# Side-chain swaps in a minibinder against an Aspergillus AA1-like protein

This site posed a problem of mixed chemistry. Its strands and loops placed an aromatic ring and small alanines among charged and polar groups, so a binder had to cover nonpolar surface while accommodating side chains that usually face water. The target was an AA1-like domain-containing protein from Aspergillus, possibly a single domain of it.

Target sequence: MKFTACSLLLAASSALAAPALTARGGSLTLTDFTARASAQSRTSTISFTLEDAVNYPDDTPTNCQLIWGPNGGLPIENACENDQYLVRFANGRPSISGFTLELERVSGPVAQQGFVTINESDEYTCAYSQGVETCTHSVPIVVPV

Starting binder, 74 residues: MSKEELFERLKKIFEEFKEIAKKENDEDLVAALEYFLERAKKYIYNIEEFVEDFIEFVKQNFSNGKEIVKKYLQ

Predicted starting complex, target first:
């Protein structure tokens, strides 16, 4: 019997195990996800509710907000009410119609970090009315962490 | 007037205000004007409402803003 056959079986098992590695720490769920941009105030905001019902079921869902200016040069104000969670943009000069968020739980027995890219789609739609561009996500956003 | 014609007039107004903001070294105001133009293009179906919002913006940010707008949107 050759070790070559065992090596091929281990490689196949490693490929099948890759999907399970994407679930480390579970996922974060973002709900009530709304972004607004106002030219009058020269500001944009993203607001959402964040929770991890699997790893932290006793925690109250937390509200998070990011605030920035249109040129990307203004300071980003970003916070969750539960300061165990951090939220930030993962890249450059964001538009409310397309961006990548980095979300992190920085304490507790299950530390988490995940990224989500959001663009206009059937689920994330944008419109302009009364001086404000508003984008809303119609279903919960699930962020693997 | 057509929505496209209104947009082209709005572009000309934006360039004039952008030059004023550049002369004052107000980079945030230049960026805000560029954002307005991009949104006017994206949401051209609402451009008449957008023009009203733009007029309010320039009245707040430029001392001669109302006068300049009248020149292009009579």
């Amino acid at each position: 019997m050759k070790f070559t056959a065992c090596s091929l079986l281990l490689a196949a098992s490693s490929a099948l195990a890759a999907p399970a590695l994407t679930a480390r720490g579970g996922s974060l769920t973002l709900t009530d996800f709304t972004a607004r941009a106002s030219a009058q105030s020269r500001t944009s905001t993203i607001s959402f509710t964040l929770e991890d019902a699997v790893n932290y079921p006793d925690d109250t869902p937390t509200n998070c907000q990011l605030i920035w200016g249109p040129n990307g040069g203004l300071p980003i104000e970003n916070a969750c009410e539960n300061d165990q969670y951090l939220v930030r943009f993962a890249n450059g000069r964001p538009s409310i119609s397309g961006f990548t968020l980095e979300l992190e739980r920085v304490s507790g027995p299950v530390a988490q970090q995940g990224f989500v890219t959001i663009n206009e789609s059937d689920e994330y739609t944008c419109a302009y009315s009364q001086g404000v561009e508003t984008c809303t996500h119609s279903v919960p956003i699930v962020v693997p962490v | 007037m057509s929505k496209e014609e209104l947009f082209e007039r709005l572009k000309k107004i934006f360039e004039e205000f952008k030059e004023i903001a550049k002369k004052e070294n107000d980079e945030d105001l230049v960026a805000a004007l560029e954002y307005f133009l991009e949104r006017a293009k994206k949401y051209i179906y609402n451009i008449e409402e957008f023009v009203e919002d733009f007029i309010e913006f320039v009245k707040q940010n430029f001392s001669n803003g109302k006068e300049i707008v009248k020149k292009y949107l009579q």

All structures and outcomes here were computed, and none was tested experimentally.

In the starting model, the binder's second helix ran past target N71, R42, A39, A37 and E133. The following loop and third helix met the region around target Y128. Each round altered the current lead, the best design to that point, and was compared with it.

## Round 1: K42H

K42H was flagged as probably binding far more loosely than the starting design. Binder K42, in helix 2, had formed salt bridges with target E120 and E133, and the variant could not be placed reliably. Histidine is shorter and mostly neutral, so it probably could not serve this acidic pair.

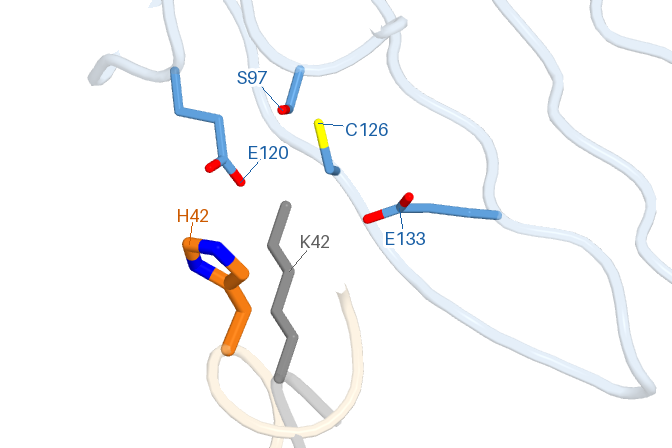
K42H near target E120 and E133, with the old side chain in gray, the new one in orange and target residues in blue. In every panel, a dashed line is a polar contact in that particular model; a bond that most other predictions lack is treated as absent in the text.

## Round 2: L29Q

Relative to the current lead, L29Q weakened the predicted association. Binder L29, in helix 2, had rested against target R42, and with glutamine the binding mode became uncertain. A polar amide may have been a poorer neighbour for the arginine's hydrocarbon stem.

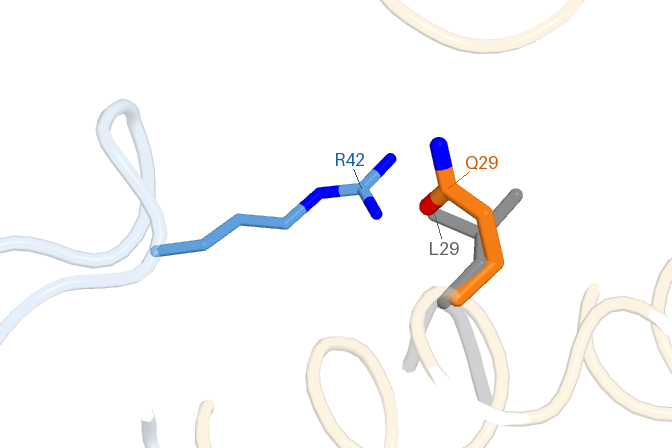
L29Q beside target R42, with the variant laid onto the earlier design's pose.

## Round 3: E49W

Modelled binding deteriorated sharply after E49W. Binder E49, in helix 3, had touched target S129 and hydrogen-bonded to the Q130 backbone. No dependable complex emerged with tryptophan, whose rigid ring may have been too bulky for this polar turn.

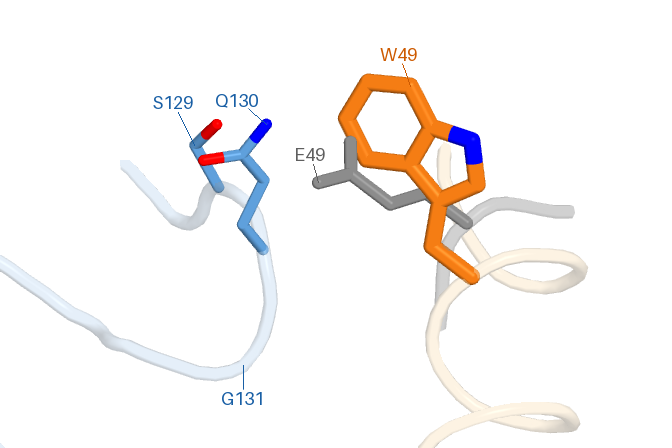
E49W beside target S129, Q130 and G131.

## Round 4: F50I

F50I rendered the binder more potent in the prediction and became the current lead. In helix 3, isoleucine lay against target Y128 as phenylalanine had, and binder E49 now reached that ring too. Binder L29, A31 and D53 lost contact with target R42, N71 and G131, respectively. The smaller side chain may have let the helix settle better around Y128.

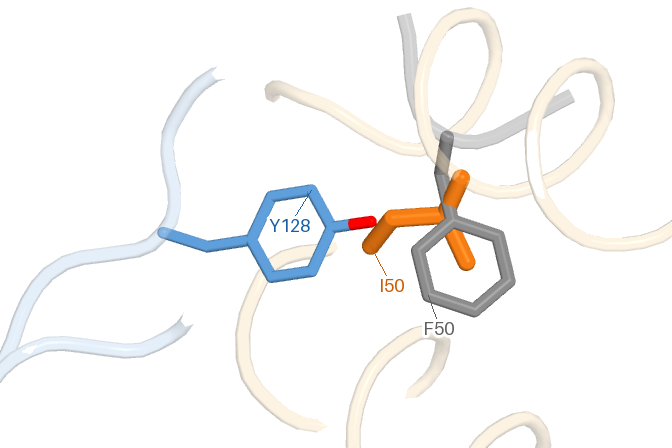
F50I against target Y128.

## Round 5: R39G

Predicted binding was impaired under R39G. Binder R39, in helix 2, had lain against target E133 and formed a salt bridge with it, whereas glycine made no lasting contact. Losing the side chain probably left surface uncovered, and glycine also tends to destabilize helices.

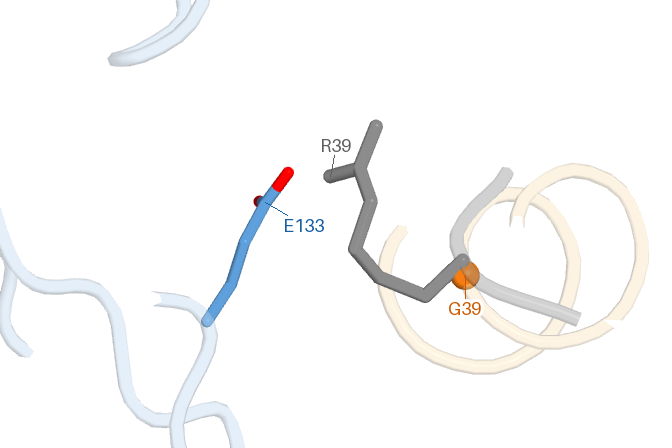
R39G near target E133.

## Round 6: Y35D and F57L

Y35D with F57L was flagged as probably looser than the current lead. In helix 2, binder Y35 had covered target A37, but aspartate found no stable partner. In helix 3, binder position 57 shifted from target Q40 to R42, and binder N46 lost its hydrogen bond to the target Y128 backbone. A charge beside alanine was plausibly unfavorable, although the swaps were not tested separately.

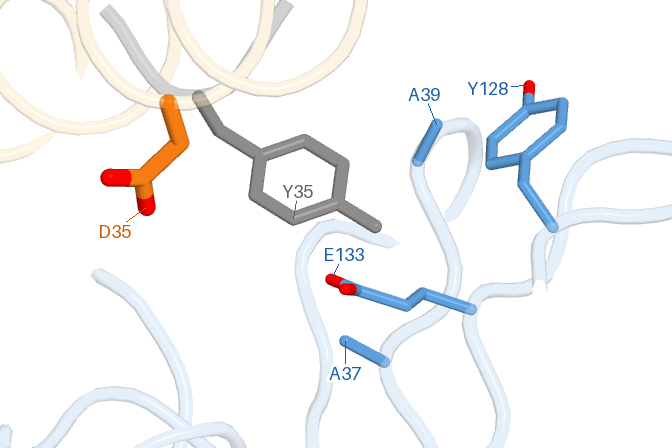
Y35D near target A37, A39, Y128 and E133.

## Round 7: K42M

Relative to the current lead, K42M greatly weakened the computed association. The binder's salt bridges to target E120 and E133 were no longer possible, and its placement became unreliable. Methionine has roughly lysine's reach without its charge, so this result and K42H both pointed to a need for positive charge.

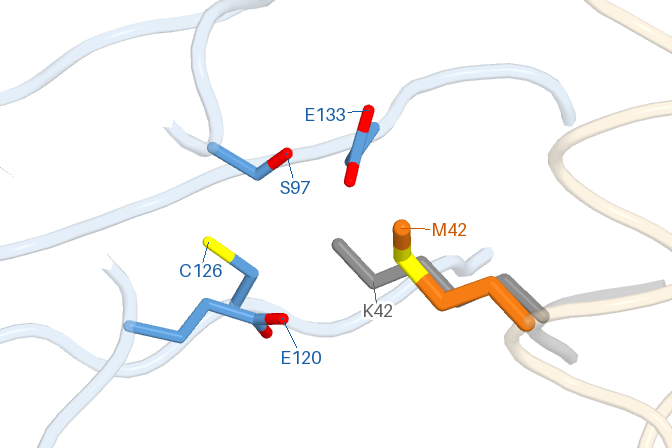
K42M near target E120 and E133.

## Round 8: N46H and Q60H

Predicted binding deteriorated after N46H with Q60H. In the binder's loop, H46 leaned on target Y128 in place of asparagine's hydrogen bond to its backbone. In helix 3, H60 lost the bond that glutamine had made to target Q40, and binder Y43 also left target C126. Either swap could have been responsible.

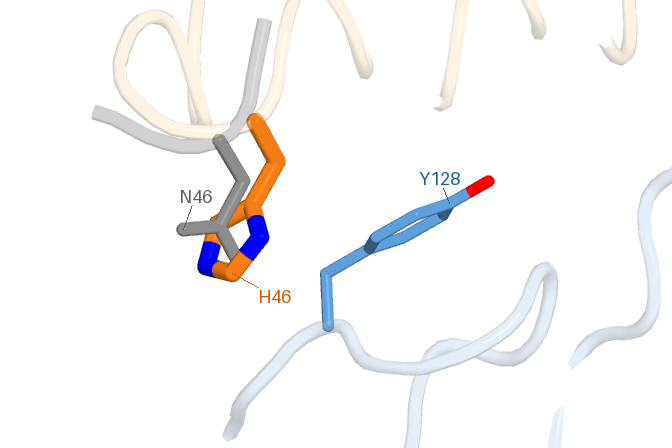
N46H beside target Y128.

## Round 9: R39M

R39M rendered the binder more potent in the model and was carried forward. Methionine gave up the salt bridge to target E133 but still lay against that residue, and it also reached Y128. Binder Y35 gained a hydrogen bond to the target E133 backbone. Taken with R39G, this suggested that the position needed a long side chain for coverage more than it needed charge.

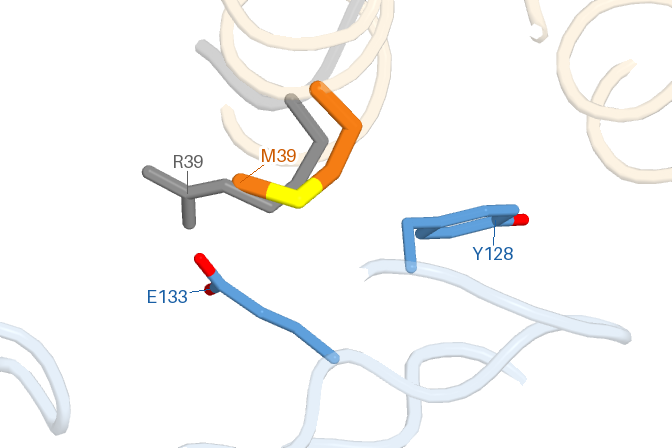
R39M against target Y128 and E133.

## Round 10: Y43K

Modelled binding was severely impaired under Y43K. Binder Y43, in the loop, had spread over target C126, A127, Y128 and E133 and hydrogen-bonded to E133. The lysine variant had no trustworthy binding mode. Despite the nearby acid, a flexible cation apparently could not replace the broad ring.

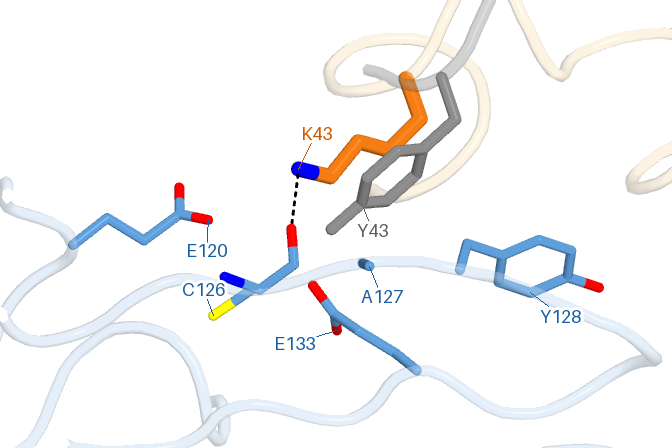
Y43K near target C126, A127, Y128 and E133.

## Round 11: F36M

F36M was flagged as probably indistinguishable from the current lead and was not kept. In helix 2, methionine touched target A39 just as phenylalanine had. Binder F57 and Q60 gained contacts with target Q40, while binder Y35 lost its bond to the E133 backbone and binder E49 left S129. Either hydrophobic side chain seemed adequate.

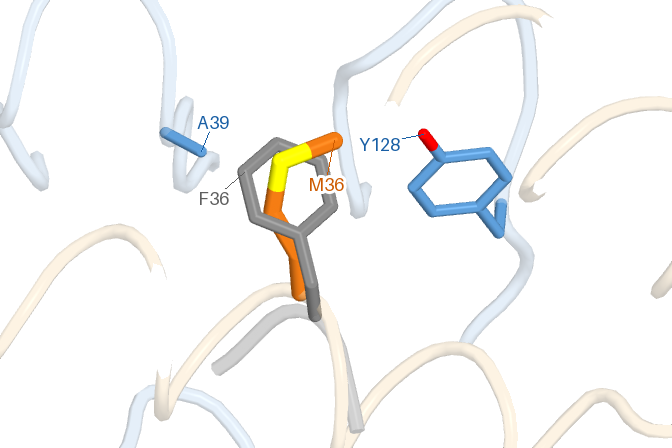
F36M near target A39 and Y128.

## Round 12: N46L

Relative to the current lead, N46L strengthened the predicted association and was adopted. The binder's loop traded a hydrogen bond to the target Y128 backbone for nonpolar contact with that residue. Binder Q60 gained a bond to target Q40, and binder E49 left S129. Histidine had also touched Y128, though alongside another swap, so leucine's advantage may have lain in its shape and hydrophobicity.

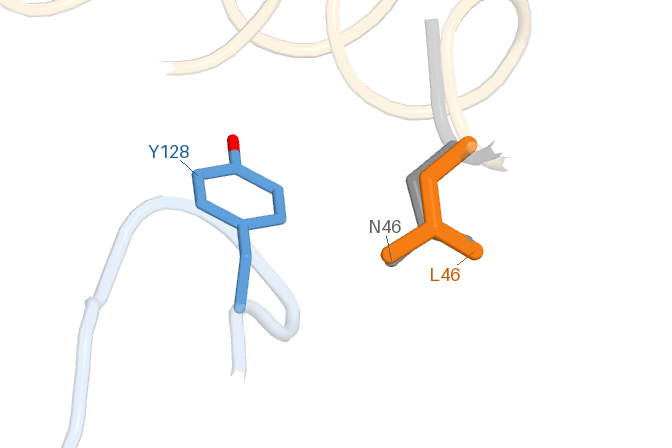
N46L against target Y128.

## Round 13: Y43N

Computed binding deteriorated greatly after Y43N. Tyrosine had covered target A127, Y128 and E133 and hydrogen-bonded to E133, but asparagine only grazed Y128. Binder Y35 also lost its hold on target A37. As with lysine, polarity alone seemed no substitute for the ring and its hydroxyl.

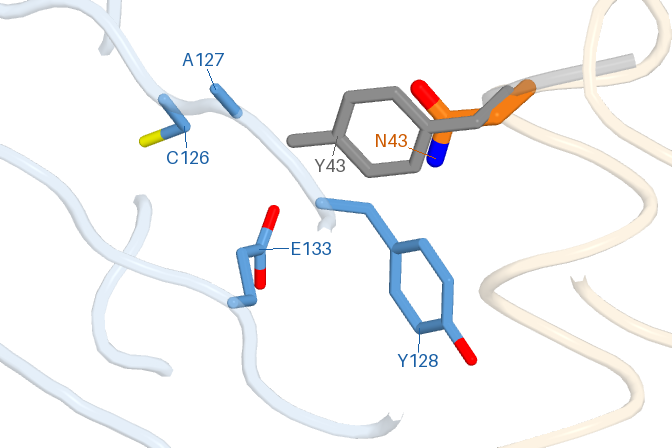
Y43N near target C126, A127, Y128 and E133.

## Round 14: E49K

E49K left the binder neither more nor less potent in the prediction, and the current lead stood. Glutamate had touched target Y128 and bonded to the Q130 backbone, whereas lysine made no persistent contact. Those interactions therefore appeared dispensable, which suggested that tryptophan's earlier penalty came from its bulk.

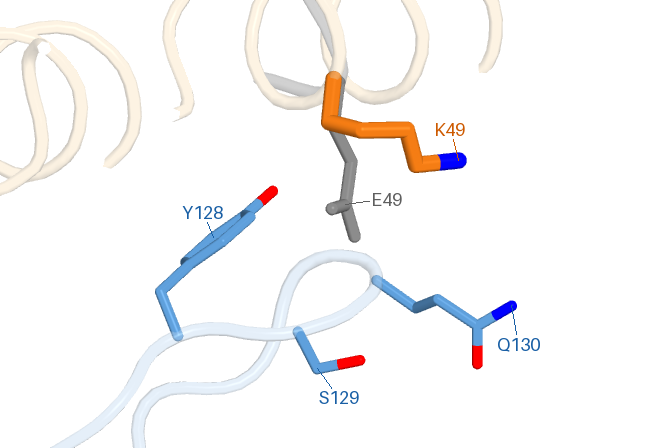
E49K near target Y128, S129 and Q130.

## Round 15: E27A

Predicted binding was preserved under E27A, which was not retained. This helix 2 residue hydrogen-bonded to target N71 through its own backbone, and alanine kept that bond. The side chain probably contributed little.

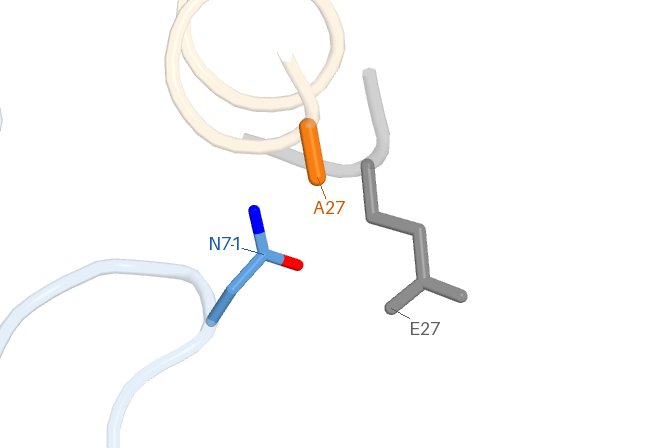
E27A beside target N71.

## Round 16: A32F and K70D

A32F with K70D was flagged as probably looser than the current lead. In helix 2, binder A32 had only brushed target A39, whereas phenylalanine reached A39, R42 and P70. Binder Y35, however, lost its contact with target A39 and its bond to the G131 backbone. Binder position 70, in helix 4, had no regular target partner before or after. The new ring may have displaced Y35, but an indirect effect of the charge reversal could not be excluded.

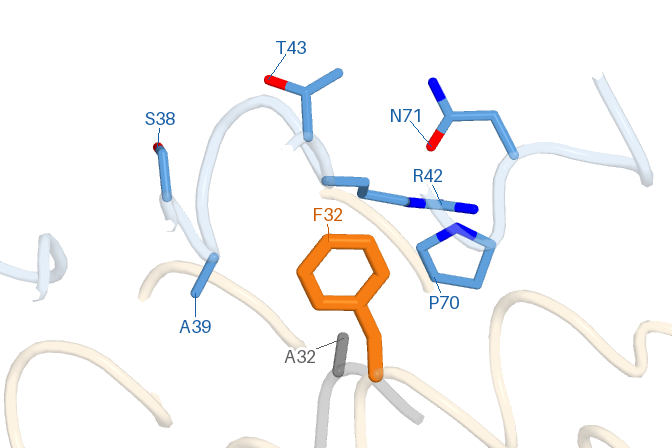
A32F near target A39, R42 and P70.

## Round 17: D28N and Y35F

Relative to the current lead, D28N with Y35F strengthened the modelled association, and both helix 2 swaps were kept. Binder N28 retained the hydrogen bond to target N71 and added contact with R42 and P70. Binder F35 gave up tyrosine's bonds to the backbones of target A37, G131 and E133. It still covered A37, A39 and G131, and now also lay against Y128, V132 and E133. Without a hydroxyl the ring may have seated more fully, but neither swap could be credited alone.

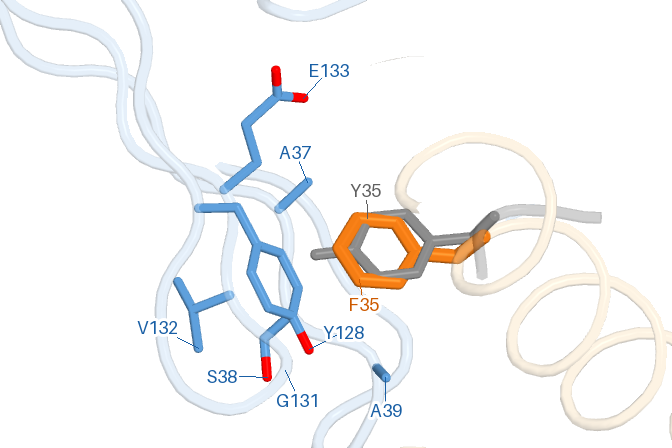
Y35F among target A37, A39, Y128, G131, V132 and E133.

## The final design

The best design combined D28N, Y35F, R39M, N46L and F50I. It was predicted to bind far better than the start, with a confidently modelled interface.

Final sequence: MSKEELFERLKKIFEEFKEIAKKENDENLVAALEFFLEMAKKYIYLIEEIVEDFIEFVKQNFSNGKEIVKKYLQ

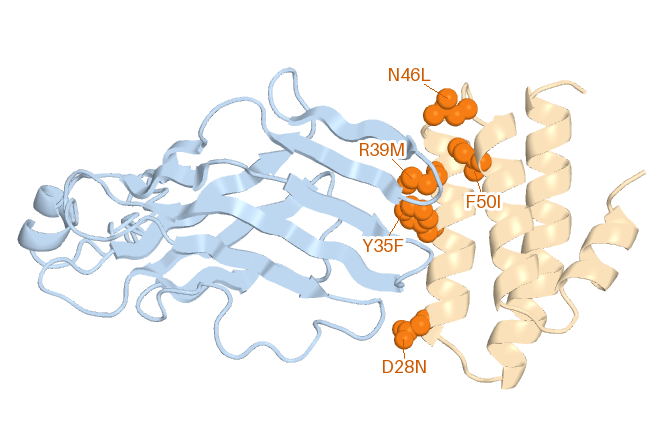
The final complex, with the target in pale blue, the binder in pale orange and side chains that differ from the start as orange spheres.

## What the predictions favor at this site

The predictions favored nonpolar coverage around target Y128, supplied by binder M39, L46 and I50. Binder F35 extended that coverage to target A37 and A39, although it was tested only together with N28, which bonded to target N71. Binder position 36 accepted phenylalanine or methionine.

Two binder residues tolerated neither replacement tried. Position 42 favored lysine, whose positive charge faced target E120 and E133. Position 43 favored tyrosine, with its ring across target C126 to Y128 and its hydrogen bond to E133. By contrast, the charges at binder positions 27, 39 and 49 appeared dispensable.

The models argued against glycine at binder position 39, tryptophan at 49 and glutamine at 29. Aspartate at 35 and phenylalanine at 32 were also suspect, though each appeared only in a paired swap. Overall, the predictions favored well-fitting hydrophobic side chains around target Y128, even at the cost of some polar bonds, with binder K42 and Y43 left intact.